# Redesigning a minibinder against an Hda lid domain-containing protein

The target was an Hda lid domain-containing protein from Alphaproteobacteria.

Target sequence: MQLAFTFPHPAGYRLEDFLPAPCNREALDAVLAWPDWPGPALILHGPPGSGRTHLAHIWRERAGALFVTGAELWEVADPLERLGTARALAVDDADLAAPRLLLQLYNLLVERRGHLLLTARAPVDRWGIALPDLLSRLKAAASVRIEAPDDALLAALLVKQLADRRLSVAPPIVAYLVARMDRSFAAAGRLVEALDRASLRARRPVTMAVARQALAEMAEMRARETGAES

Starting binder: MDREEIRREFRRRGEEAVREGAEYARRNPGKSGRRSREIRFYAEEVPRLEREAERNPALFTRYMAYVMAYELLAERERRR

Here is the predicted structure of the unmutated complex.
Amino acid sequence: MQLAFTFPHPAGYRLEDFLPAPCNREALDAVLAWPDWPGPALILHGPPGSGRTHLAHIWRERAGALFVTGAELWEVADPLERLGTARALAVDDADLAAPRLLLQLYNLLVERRGHLLLTARAPVDRWGIALPDLLSRLKAAASVRIEAPDDALLAALLVKQLADRRLSVAPPIVAYLVARMDRSFAAAGRLVEALDRASLRARRPVTMAVARQALAEMAEMRARETGAES
Amino acid sequence: MDREEIRREFRRRGEEAVREGAEYARRNPGKSGRRSREIRFYAEEVPRLEREAERNPALFTRYMAYVMAYELLAERERRR
Repeated sequence: MQLAFTFPHPAGYRLEDFLPAPCNREALDAVLAWPDWPGPALILHGPPGSGRTHLAHIWRERAGALFVTGAELWEVADPLERLGTARALAVDDADLAAPRLLLQLYNLLVERRGHLLLTARAPVDRWGIALPDLLSRLKAAASVRIEAPDDALLAALLVKQLADRRLSVAPPIVAYLVARMDRSFAAAGRLVEALDRASLRARRPVTMAVARQALAEMAEMRARETGAES
Repeated sequence: MDREEIRREFRRRGEEAVREGAEYARRNPGKSGRRSREIRFYAEEVPRLEREAERNPALFTRYMAYVMAYELLAERERRR
């Protein structure tokens, strides 16, 4: 089995594609302040879809870090060996990681005078860590909360991503879409892709008809994923 | 609408956002709720991005996005 701490990621996780907003500004500032952190680690926590993974990849690129998810750490045969000589590691959804392994990685990176970025869905005291040494270290780390994206940020994400594809959209259509979409960075990206496809197929700009078709396609895709998921 | 028409339209809308944002701030001194924080954020960012986008065209799509975000918030505030 071939596993790596770093996997290719889709375009769109760059700093210029991230939109600062009141709900995420403190987290973005903390990421960009690296390496000037109070300690070796920064923890970003917030609800799904708040932009945590995007911020982790911004930091990964700036720090030259390895990237892994907490779930992937359970599957890695020798994660300390795979870290190699790296001095920076991003762990996305670190609240799902095996605690002993996370502690080992933490200690090794501190020994190297390196850094960790950890993302999670909740603050550390809600991860359910029974390992006191890990809990103590994570409670001492800088921790920043990201709030759920608001309607204005979701609208901005749609407008920017459509404009990057040279597609314009009228304000009433943006309001319509924002009212009916899942409230996440990822959903905004998927919706833009659906809008692009529907606009191309219809040979029309992003009209209300195109918007309705795109939302219908997303609803069908969600239904298939939910039904096929086991 | 070609790219230059889009640029002119968003500059006009951005200028209106700046004027409305300044007026909002004068009428609501010290107001600190989440909506007020959001309105102030976008009203401050729009003119900054306009200036930066003239020097760096890659920022224009962010400028467009922030103008529309402001307009959405402002419309909702007027309807309250």

All structures and binding effects described here were computed, and none was measured.

## Step 1: R3E + M64Q + A65G

Binder R3, in helix 1, sat near the like-charged target R166. In helix 3, M64 rested against target A163, and A65 against A156, V159 and K160.

Together the changes were predicted to bind more strongly than the start, and this became the working design. E3 formed a salt bridge with R166, Q64 and G65 only grazed the target, and binder M68 gained contact with target V174. Turning repulsion into attraction may have helped, as may trimming helix 3.

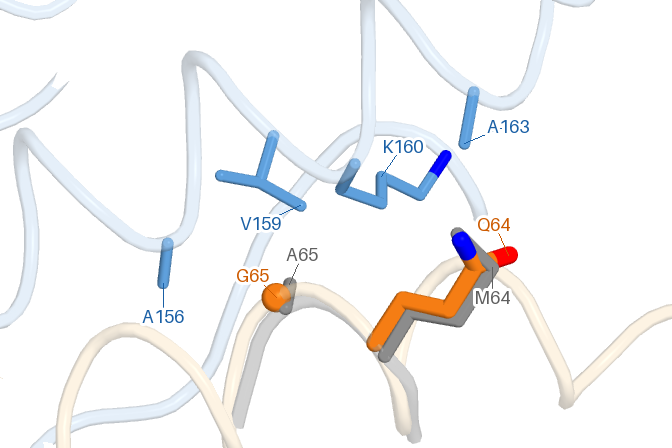
A65G and M64Q beside target A156, V159, K160 and A163, with old side chains gray, new ones orange and target residues blue. Each close-up shows one of several predicted models, with close polar atoms joined by dashes; the text goes by what most predictions agree on, which may be fewer bonds.

## Step 2: M1H + R13L + Y66I

Binder M1 had no lasting contact, and R13 brushed target P171. Y66, in helix 3, lay against target L19 and hydrogen-bonded to the P20 backbone.

The changes made predicted binding far weaker, leaving no reliable bound arrangement. Isoleucine lacks tyrosine's reach and hydroxyl, so Y66I was a plausible cause, though not an isolated one.

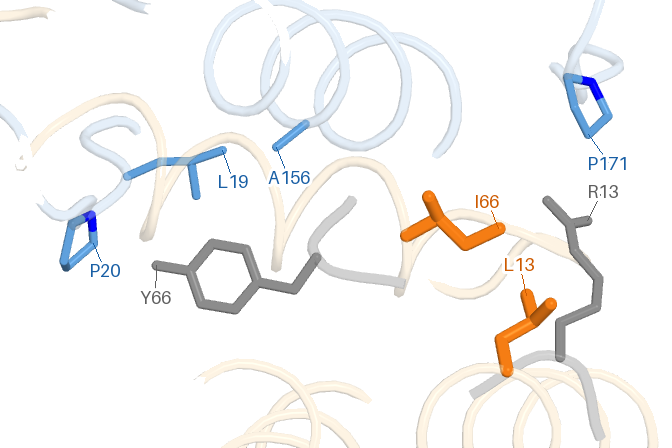
Y66I and R13L, laid onto the earlier pose, with target L19, P20, A156 and P171.

## Step 3: M1E + R37N + M68I

Binder M1 was free of the target, while R37, in helix 2, touched target P22 and paired with E147. M68 lay across target V159, P171 and V174.

The predicted effect on binding was a large reduction, and the binder could not be placed with confidence. Asparagine gave up a charge, and branched isoleucine may have fitted the hydrophobic patch poorly. Either could have contributed.

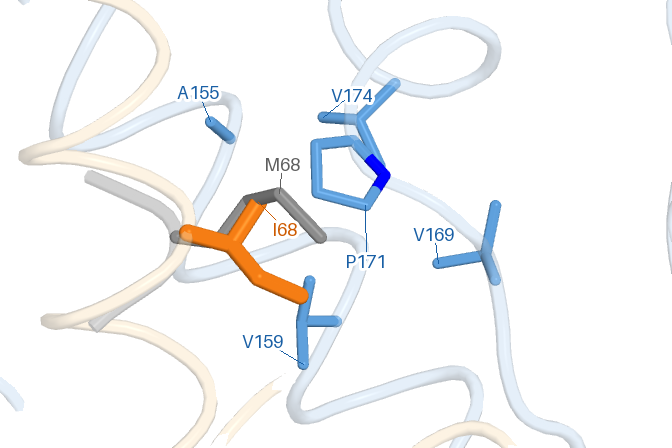
M68I with target A155, V159, V169, P171 and V174.

## Step 4: L72Q

Binder L72, in helix 3, leaned against target D151.

This variant was predicted to bind far more weakly than the working design, with an uncertain placement. Although its partner was an acid, the position apparently needed leucine's nonpolar bulk more than a polar amide.

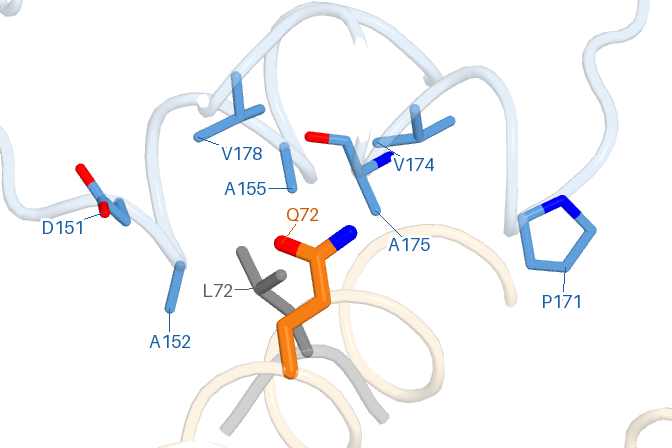
L72Q with target D151, A152, A155, P171, V174, A175 and V178.

## Step 5: E38Q + T61S

Binder E38, in helix 2, pressed against target D150 despite their like charges. T61, in helix 3, touched target K160, A163 and D164, hydrogen-bonding to the last.

The pair made modelled binding far weaker, and no dependable complex emerged. The contacts did not explain this, since glutamine should have eased the repulsion and serine retained a hydroxyl.

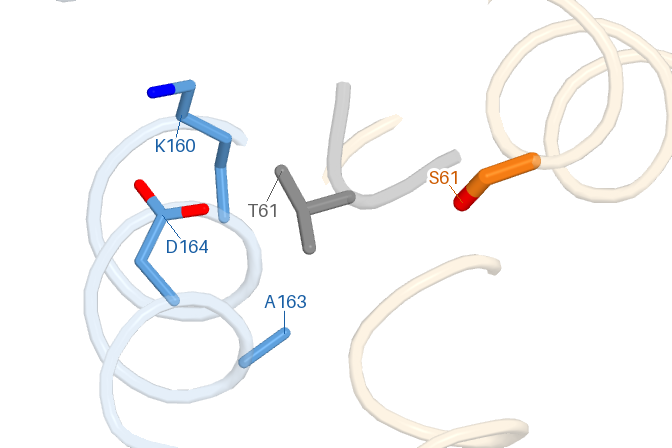
T61S, laid onto the earlier pose, with target K160, A163 and D164.

## Step 6: E3N

Binder E3 held the salt bridge to target R166.

The computed effect was a large reduction in binding, with no well-defined position on the target. Neutral asparagine could not keep that bridge, suggesting that the negative charge mattered in this working design.

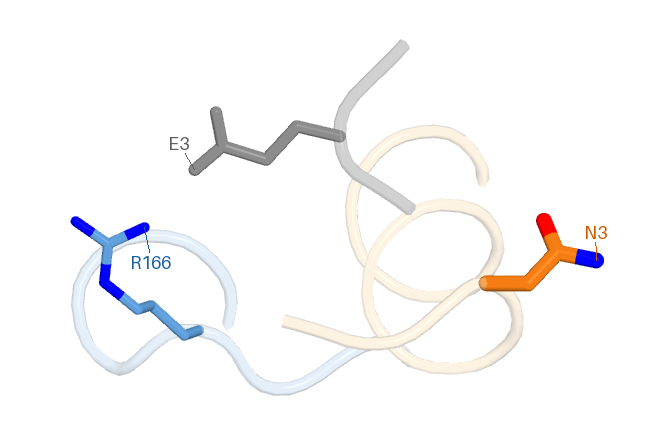
E3N, laid onto the earlier pose, with target R166.

## Step 7: G65A

Binder G65 skimmed target A156, V159 and K160, and this change restored the original alanine.

The variant was predicted to bind far more weakly, and its docking became uncertain. Alanine had been accommodated in the starting design, but alongside E3 and Q64 its methyl may have hindered a close approach of helix 3.

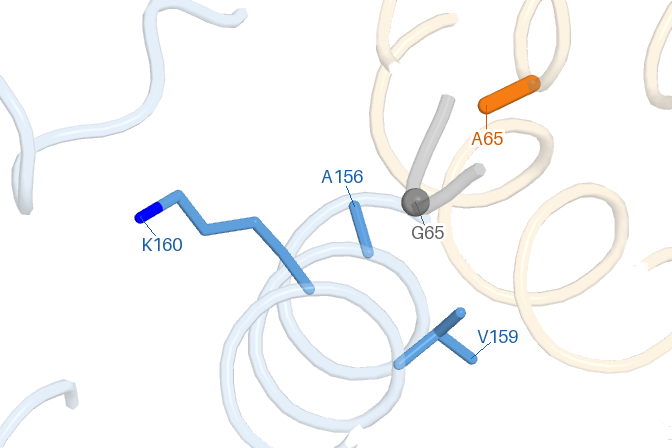
G65A, laid onto the earlier pose, with target A156, V159 and K160.

## Step 8: F41D + T61R + Q64V

Binder F41, in helix 2, covered the target's P20, A21 and P22 loop. T61 hydrogen-bonded to target D164, and Q64 lightly touched V159 and A163.

These changes made predicted binding far weaker, without a trustworthy placement. Aspartate was probably a poor match for the nonpolar loop, and arginine may have been crowded or repelled by target K160. Their shares could not be separated.

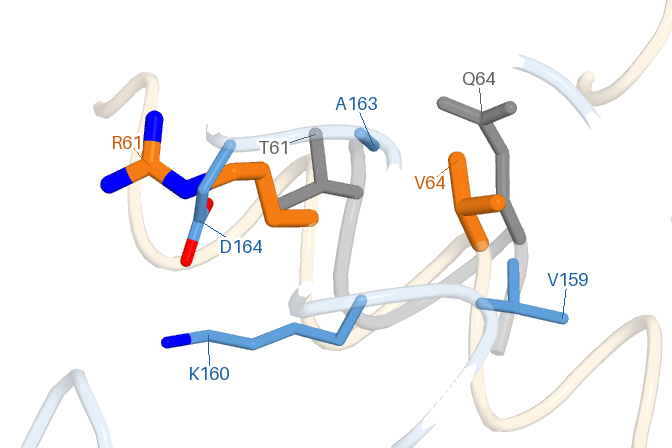
T61R and Q64V with target V159, K160, A163 and D164.

## Step 9: A69L

Binder A69, in helix 3, sat against target A152.

The modelled effect was a large drop in binding, again with no settled arrangement. A contact between two alanines probably left too little room for leucine. With such varied changes all unsettling it, the working design may also have been marginal.

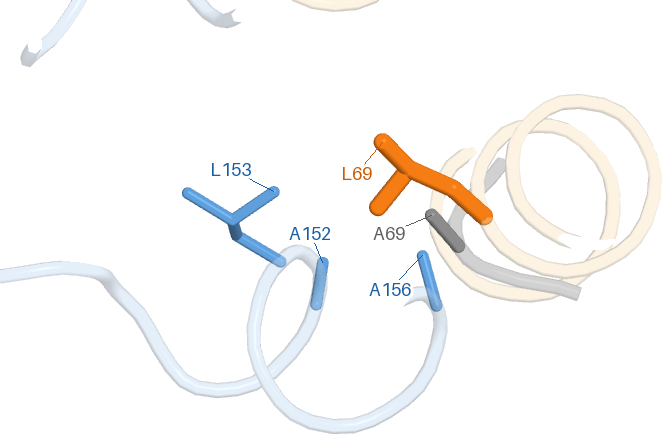
A69L with target A152, L153 and A156.

## Step 10: E50L + T61S

Binder E50, in helix 2, had no persistent target contact. T61 still met target K160, A163 and D164.

This binder was predicted to bind more strongly and became the working design. S61 kept the hydrogen bond to D164, while L50 stayed off the target. Binder Y42 gained a hydrogen bond to the target L153 backbone, and binder R62 reached target K160. Leucine may have acted indirectly by steadying the fold. Serine was evidently tolerated here, casting suspicion on E38Q in step 5.

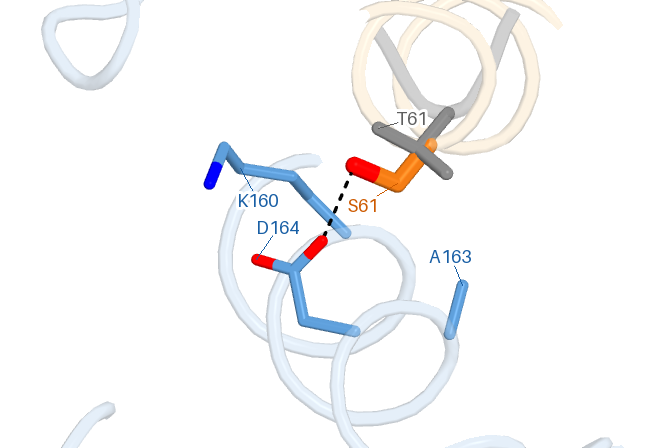
T61S with target K160, A163 and D164.

## Step 11: P47A

Binder P47 lay within helix 2 and made no regular contact with the target.

P47A made predicted binding stronger and was carried forward. A47 also stayed clear, but binder F41 now touched target R25, and Y42 hydrogen-bonded to target D150. Binder E45 lost a salt bridge with R25, and R62 lost its K160 contact. Proline interrupts helical hydrogen bonding, so alanine probably regularized the helix and reseated its aromatic residues.

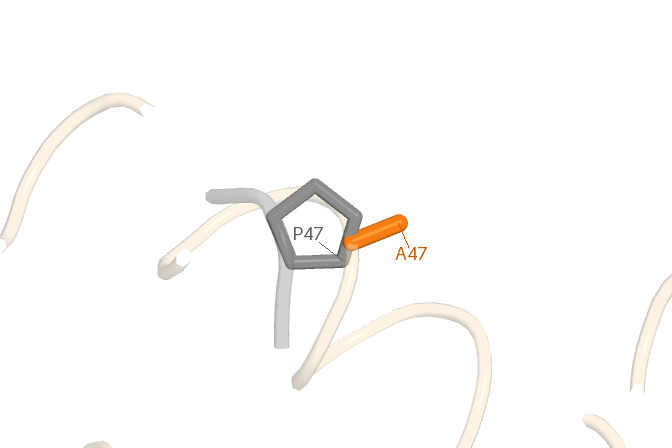
P47A, with no target residue close enough to draw.

## Step 12: S61T

Binder S61 touched target K160 and A163 and hydrogen-bonded to D164.

The predicted effect of restoring threonine was roughly neutral, so the working design kept serine. T61 made the same hydrogen bond, suggesting that either small hydroxyl residue served and that E50L was the likelier source of the gain in step 10.

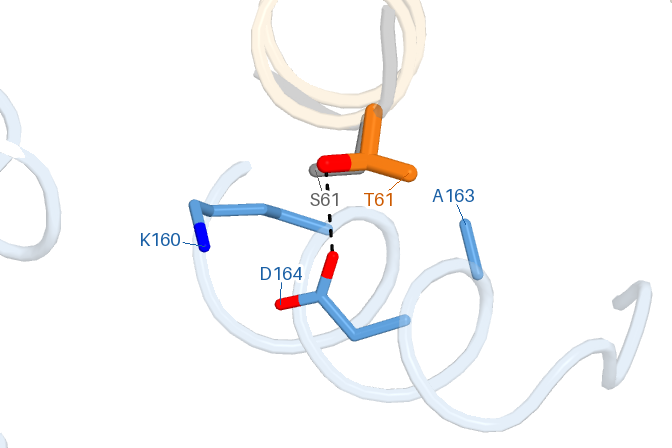
S61T with target K160, A163 and D164.

## Step 13: R34Y + F41Y + S61Y

Binder R34, in helix 2, formed a salt bridge with target E147. F41 covered target P20 to P22 and R25, and S61 bonded to target D164.

This variant was predicted to bind far more weakly. Y41 kept the loop contacts and hydrogen-bonded to R25, but Y34 disengaged, and Y61 touched A163 and D164 without a hydrogen bond. Binder Y42 also lost both its hydrogen bonds. These polar losses probably outweighed the one gain.

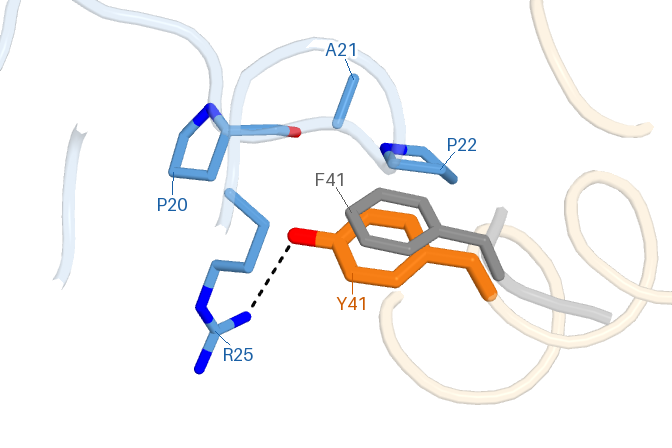
F41Y with target P20, A21, P22 and R25.

## Step 14: R34N + Y66I + R76N

Binder R34 and R76, the latter in helix 3, formed salt bridges with target E147 and D151 respectively. Y66 engaged target L19 and P20.

The changes made computed binding weaker. Neither asparagine held a contact, and I66 merely brushed target A156. Binder R62 gained a hydrogen bond to the target L15 backbone, while Y42 lost its bond to target D150. The shorter side chains likely gave up too many anchors.

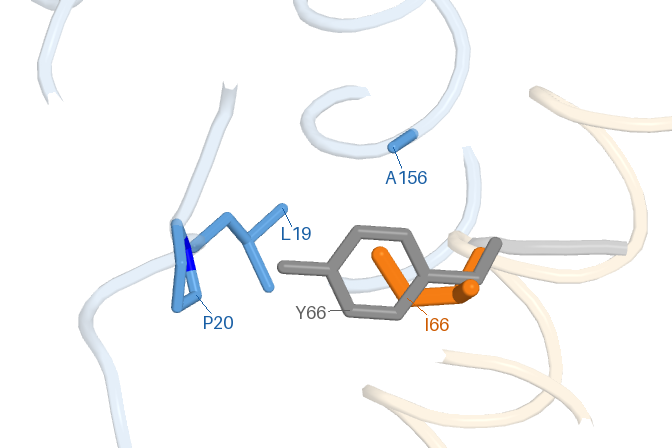
Y66I with target L19, P20 and A156.

## Step 15: M68L

Binder M68 spanned the hydrophobic patch of target V159, P171 and V174.

The predicted effect was a reduction in binding. L68 touched the same residues, yet binder Y42 lost its hydrogen bonds to target D150 and L153. Branching may have shifted how the binder sat, consistent with the result for isoleucine in step 3.

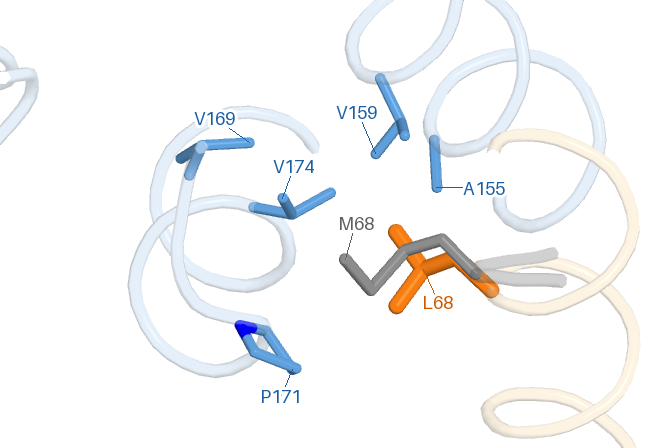
M68L with target A155, V159, V169, P171 and V174.

## Step 16: R13W

Binder R13, in helix 1, made only glancing contact with target P171.

This binder was predicted to bind more weakly than the working design, although W13 rested more fully against P171. The contacts did not account for the loss.

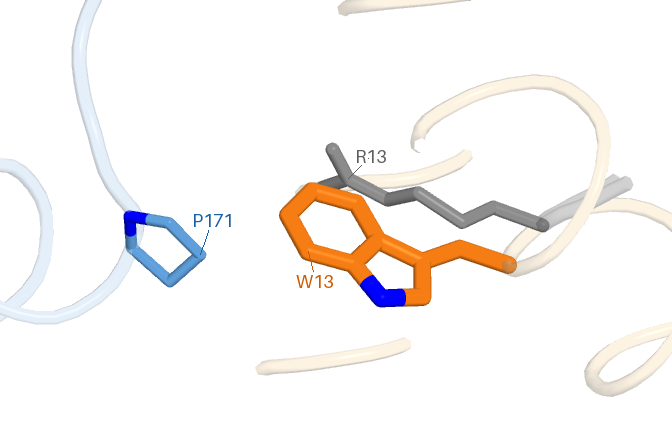
R13W with target P171.

## What this target wants from a binder

The best design came from step 11 and carried R3E + P47A + E50L + T61S + M64Q + A65G. It was predicted to bind far more strongly than the start, with a confidently modelled interface.

Final binder: MDEEEIRREFRRRGEEAVREGAEYARRNPGKSGRRSREIRFYAEEVARLLREAERNPALFSRYQGYVMAYELLAERERRR

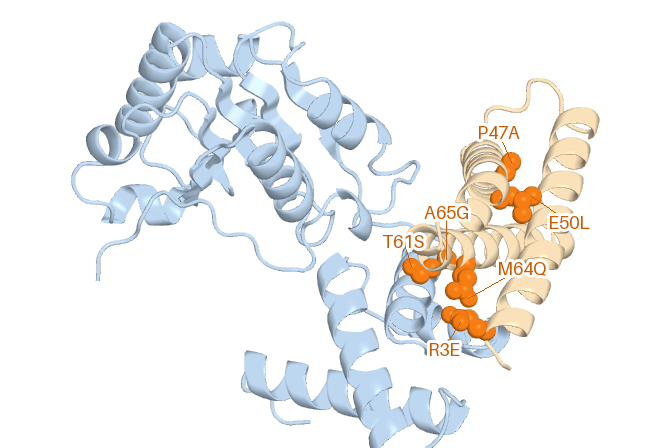
The final complex, with the target pale blue, the binder pale orange and side chains that differ from the start as orange spheres.

Binder helices 2 and 3 carried the interface. The predictions favor aromatics at 41 and 66 against the target's L19 to P22 loop, beside R62, which bonded to the target E16 and F18 backbones. They also favor Y42 bonding to target D150 and L153, and arginines at 34 and 76 facing target E147 and D151. These preferences rest on contacts and combined changes.

Single changes support serine or threonine at binder 61 for target D164, glycine at 65, flexible methionine at 68 on the hydrophobic patch, small alanine at 69 and nonpolar leucine at 72. An acid at binder 3 was favored early, although its bridge to target R166 was not among the final contacts. Away from the target, alanine at 47 and probably leucine at 50 helped.

The predictions argue against added bulk at binder 65 or 69, branching at 68, glutamine at 72, tryptophan at 13 and proline at 47. Neutralizing binder E38 also deserves caution, despite its like-charged target neighbor D150.